# A minibinder for an Sce7726 family protein

The target was an Sce7726 family protein from Vibrionaceae.

Target sequence: MLNDKKIRDALIKRLLNKKLSRNNIFEEIAVKRGLGIADVVANFQTPHCYEIKSDVDSLTRLKNQSEFFSDAFKKITLITTKKHLIKAELIIPVWWGIIIAEEKREKVILKSYRKSGLNPKNTTTDLLSMLWNNELKSALFSLDVNFKSSDNRALLVEKLASSTSQKNAEKIFVKTMSERQKT

Starting binder sequence: MSDGEMMSEEKQEAIFQEFKKRLAPTADRAQRSINKAIDAGDPGVLAYKRRLHEKYSALYDDYERFYDGDGTLAMARKVDAAFDELKAAIN

All structures, and all judgments of whether binding rose, fell or held, were computed rather than measured.

## Both helices and the target's E89 to N122 stretch

Trial 1 combined D28T in the binder's first helix with L46K, Y56I and D61E in its second. D28 and D61 had formed salt bridges with target K121 and K115, respectively, while L46 had rested against target E89 and L90, and Y56 against target V94 and W95. According to the prediction, this variant bound far worse than the starting design, which remained the running best. It could not be placed reliably on the target. Disturbing charge pairs and nonpolar packing together may have been too much, but no single change could be blamed.

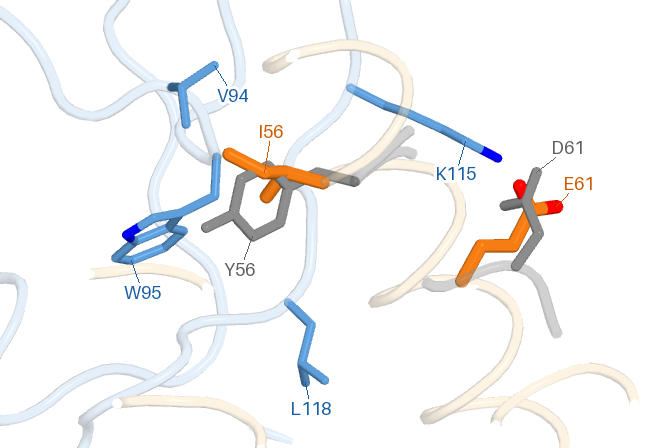
Y56I and D61E, laid onto the starting pose near target V94, W95 and K115, with old side chains gray, new ones orange and target residues blue. Throughout, dashed lines are the polar contacts of just the one model drawn; only those that persist from model to model count as bonds in the text.

Trial 2 made K20N in the first helix, where the lysine had only grazed target N122 and Q166. In a word, the predicted outcome was worse, and by a large margin. The asparagine brushed target P120, and contacts disappeared elsewhere: binder L23 with target L118, binder D28 with target K121, and binder H53 with the backbone of target K115. The lysine's faint contacts did not explain so large a loss, though the shorter side chain may have let the binder settle differently.

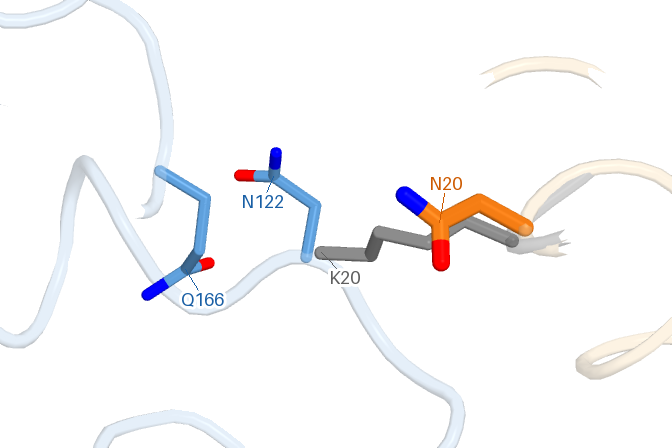
K20N beside target N122 and Q166.

Trial 3 made K49I in the second helix. The lysine had hydrogen-bonded to the target backbone at E89, L90 and I92 and leaned on target V94. The change seemed to help predicted binding, and it entered the running best. The isoleucine lay against target L90, as binder I38 now did too, while binder L46 reached target I86 and binder Q31 bonded to the backbone of target V94. A nonpolar cluster around target L90 probably outweighed the lost hydrogen bonds, since a lysine must shed water to make them.

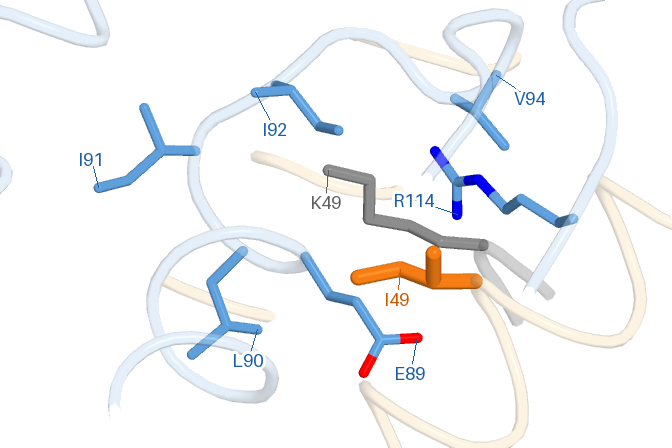
K49I among target E89, L90, I92 and V94.

## Around target K75, L118 and K121

Trial 4 made E64Q, removing the charge from a second-helix residue that had paired with target K75. Carrying E64Q, the binder was predicted to be about as strong as the running best, and the change was not kept. The glutamine only skimmed target T46 and K74. The salt bridge apparently contributed little, as is common when water competes for both charges.

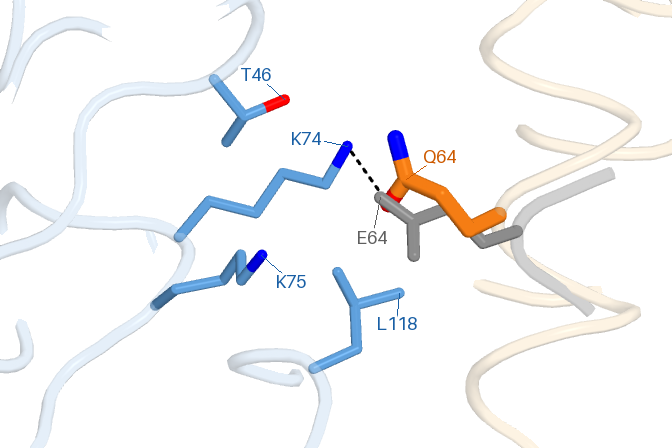
E64Q near target T46, K74 and K75.

Trial 5 made D28F, replacing the first-helix aspartate that had bridged to target K121. With this change, modelled binding was essentially untouched, so the running best stood. The phenylalanine found no lasting partner on the target. This salt bridge also looked dispensable, which suggested that its loss alone had not sunk trial 1.

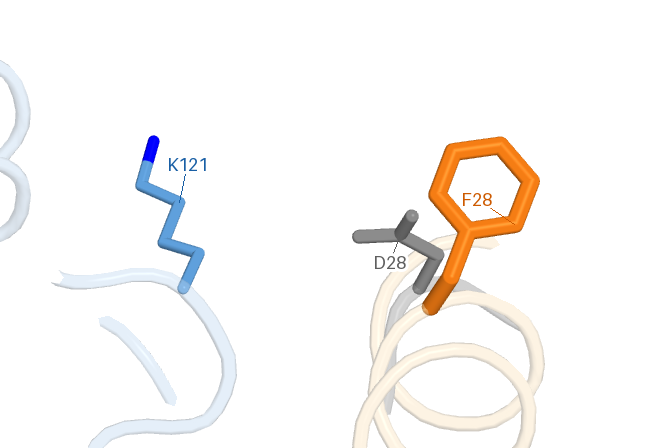
D28F beside target K121.

Trial 6 made F16E in the first helix, where the ring had lightly touched target L118 and Q166. The variant showed roughly unchanged computed binding and was set aside. The glutamate kept faint contact with target Q166. Binder F19 and L23 came against target L118, while binder Y67 lost a hydrogen bond to target E170. Neighboring nonpolar residues may have covered for the missing ring.

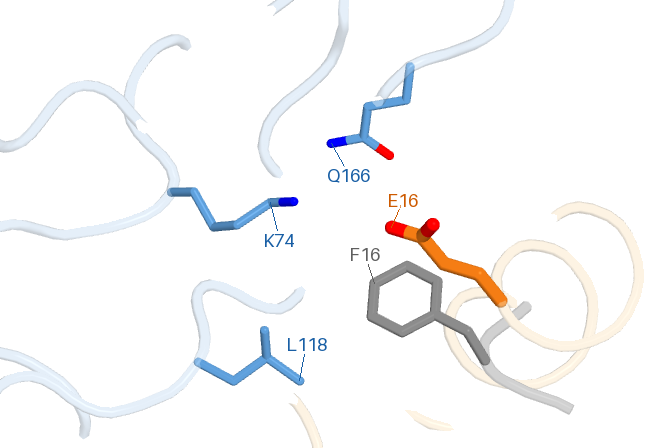
F16E near target K74, L118 and Q166.

## The target's G117 to N122 loop and its neighbors

Trial 7 combined K20M, Q31L, I34F and Y56F. In the first helix, K20 had hydrogen-bonded to target Q166, Q31 had bonded to the backbone of target V94, and I34 had rested on that valine. In the second, Y56 had lain against target W95 and G117 and bonded to the backbone of target L118. The prediction put this variant far below the running best.

The methionine lay along target P120 and K121, L31 had no stable contact, and F34 and F56 shifted to target L90 and V94, respectively. Binder Y60 also let go of target K75. Stripping hydrogen-bonding groups from side chains that had met the target's backbone was a plausible cause, although none of the changes was tested alone.

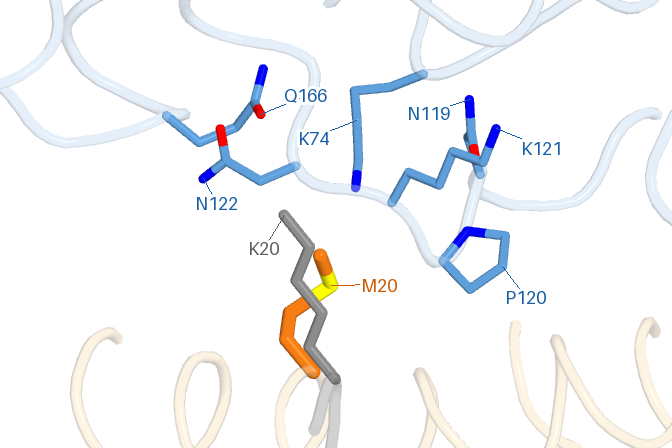
K20M near target P120, K121, N122 and Q166.

Trial 8 made Y63M in the second helix, where the tyrosine had pressed against target L118. If I had to sum up the prediction in a word, it would be better, and Y63M joined K49I in the running best. The methionine only grazed target L118, but binder L23 regained that leucine, and binder E13 met target S165 and the backbone of Q166. Binder Y60 and E64 lost their polar links to target K75, as did binder Y67 to target E170. The slimmer, flexible side chain may have let the first helix sit more closely, so that the benefit arose away from the changed residue.

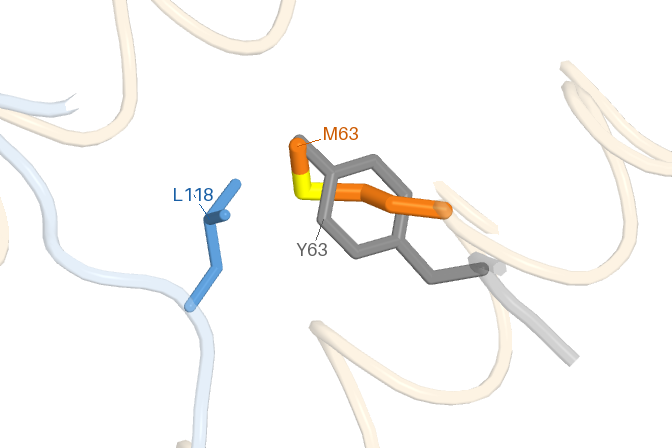
Y63M beside target L118.

Trial 9 made K20S. By then the lysine was hydrogen-bonding to target Q166 and the backbone of target N122. The change seemed to hurt predicted binding and was dropped. The serine held no steady contact, and binder E13 and Q17 lost their links to the target around S165 and Q166. Together with K20N, this suggested that a short polar residue could not reach far enough to steady this part of the first helix.

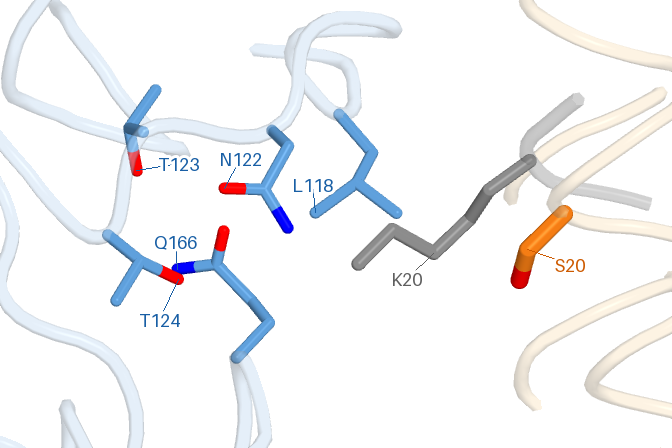
K20S near target L118, N122 and Q166.

Trial 10 combined K20L, H53Y, Y60S and D70E. K20 had bonded to target N122 and Q166. In the second helix, H53 had leaned on target R114 and bonded to the target backbone at V94 and K115, while Y60 had covered target K75, G117 and L118. D70, in a binder loop, had no lasting contact. Carrying these changes, the binder was predicted to be stronger than the running best, and all were carried forward.

The leucine nestled against target P120 and N122. Y53 kept the contacts with target R114 and K115, S60 stayed against target G117 and L118 and bonded to the latter's backbone, and E70 remained unengaged. Binder F16, Q17 and V45 gained contacts with target L118, N122 and L90, respectively. A closer fit along the target's loop was a likely reason, but the credit belonged to the set.

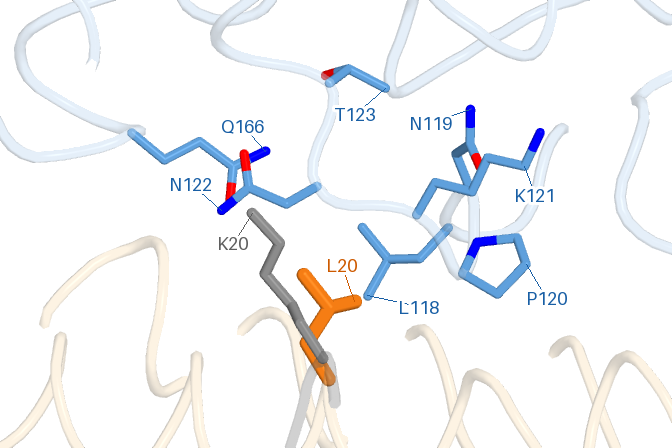
K20L near target P120, N122 and Q166.

## The target's helices at E89 and K167

Trial 11 combined F16Y and A27L in the first helix with I49R and R50N in the second. F16, A27 and I49 had touched target L118, P120 and L90, respectively, and R50 had formed a salt bridge with target E89 and a hydrogen bond with target Y113. With these changes made, predicted binding was compromised, and the running best stood.

R49 took over the bridge to target E89 but sat close to the positive charge of target R114. N50 and Y16 made only glancing contacts, and L27 touched target W95 as well as P120. Binder Q31 and I34 lost target V94. Charge repulsion and a disrupted nonpolar cluster would fit trial 3, where isoleucine outdid another positive residue, though the other changes may have contributed.

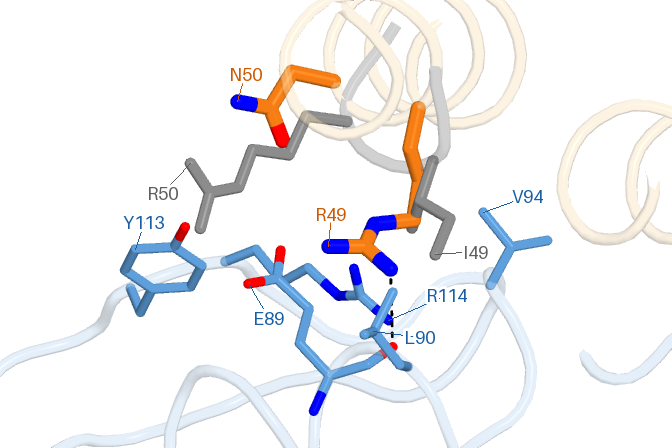
I49R and R50N among target E89, L90, Y113 and R114.

Trial 12 made D68A at the end of the second helix, where the aspartate had just brushed target K167. The variant showed about the same modelled binding and was not retained. The alanine brushed the same lysine, so the nearby opposite charges had probably never formed a useful pair.

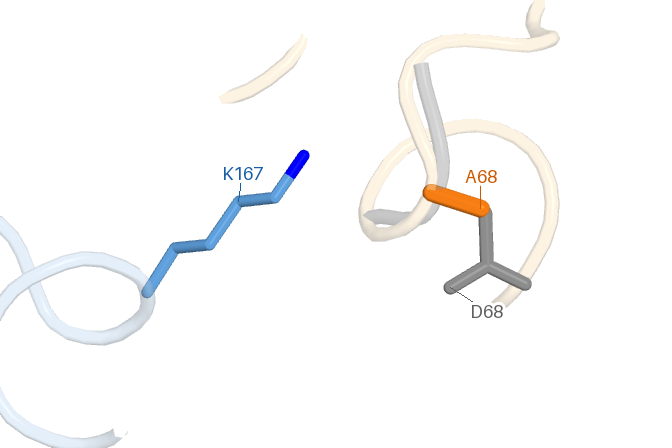
D68A beside target K167.

Trial 13 made L46E in the second helix, where the leucine had rested against target I86, E89 and L90. According to the prediction, the variant bound much like the running best, which kept its leucine. The glutamate retained only a light touch on target I86. The contacts did not explain why losing that packing cost so little.

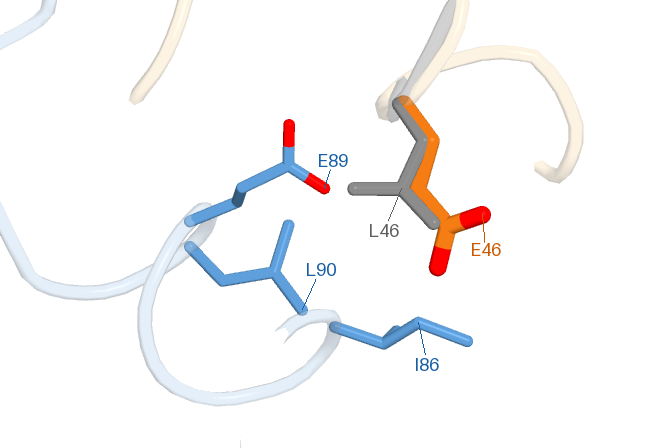
L46E near target I86, E89 and L90.

## From target R114 to N122

Trial 14 combined Q12I, L20K and S33E in the first helix with D62A in the second. Only L20 had engaged the target steadily, at P120 and N122. In a word, the predicted effect was neutral, and the running best stayed. The lysine hydrogen-bonded to target N119 and N122, while the other new residues found no partners. Binder D28 regained target K121, and binder F16 lost target L118, among other shifts. Lysine and leucine seemed able to hold this loop by different chemistry, which cautioned against crediting trial 10 to K20L.

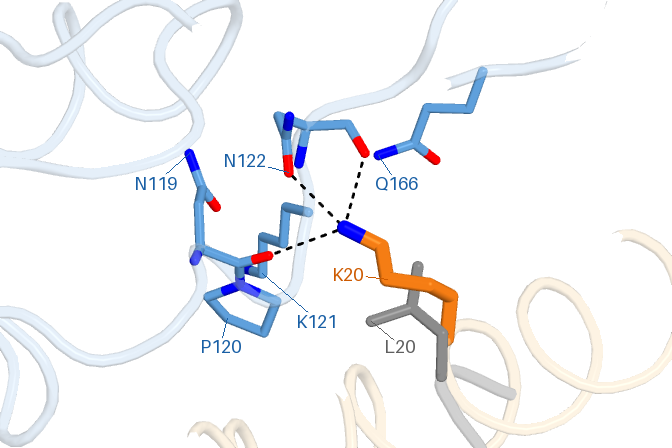
L20K near target N119, P120 and N122.

Trial 15 made Y53H in the second helix, where the tyrosine had leaned on target R114 and bonded to the backbone of target K115. The change seemed to do next to nothing to predicted binding and was not adopted. The histidine kept both contacts and added a bond to the backbone of target V94. Either ring apparently served, so H53Y was probably not essential to the gain in trial 10.

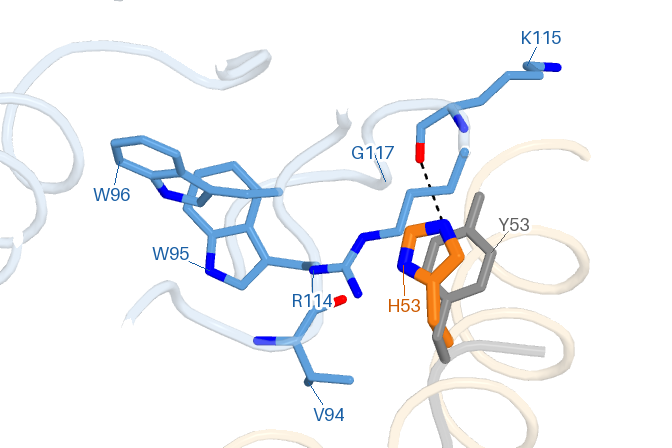
Y53H near target V94, R114 and K115.

## The interface as a whole

The best design came from trial 10 and carried K20L, K49I, H53Y, Y60S, Y63M and D70E. It was predicted to bind far better than the start, with a confidently modelled interface.

Final binder sequence: MSDGEMMSEEKQEAIFQEFLKRLAPTADRAQRSINKAIDAGDPGVLAYIRRLYEKYSALSDDMERFYDGEGTLAMARKVDAAFDELKAAIN

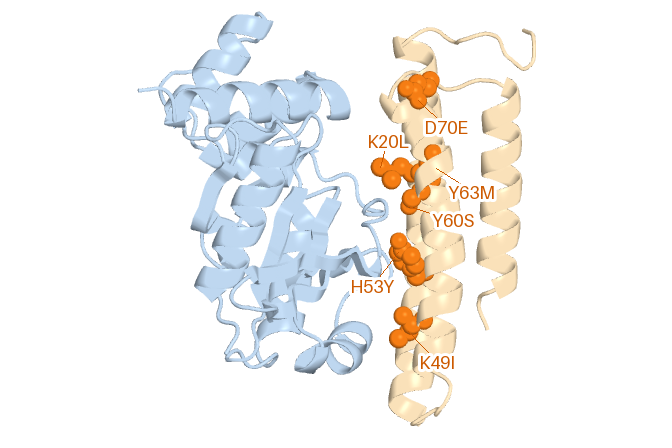
The final complex, with the target pale blue, the binder pale orange and side chains that differ from the start as orange spheres.

The predictions favored a nonpolar residue at binder position 49, clustered with I38 and V45 around target L90. Along the target's G117 to N122 loop, they favored leucine or lysine at binder position 20 and methionine over tyrosine at 63, and accepted serine at 60. Histidine or tyrosine suited position 53 against target R114. The best design also kept hydrogen bonds from binder Q31 and Y56 to the target's backbone, and the bridge from binder R50 to target E89, although these positions were changed only in groups.

The clearest things to avoid for predicted binding were short polar residues at binder position 20 and positive charge at 49. Single changes at binder positions 16, 28, 46, 64 and 68 were tolerated, even when they removed a salt bridge, so a contact seen in a model was not always one the prediction depended on.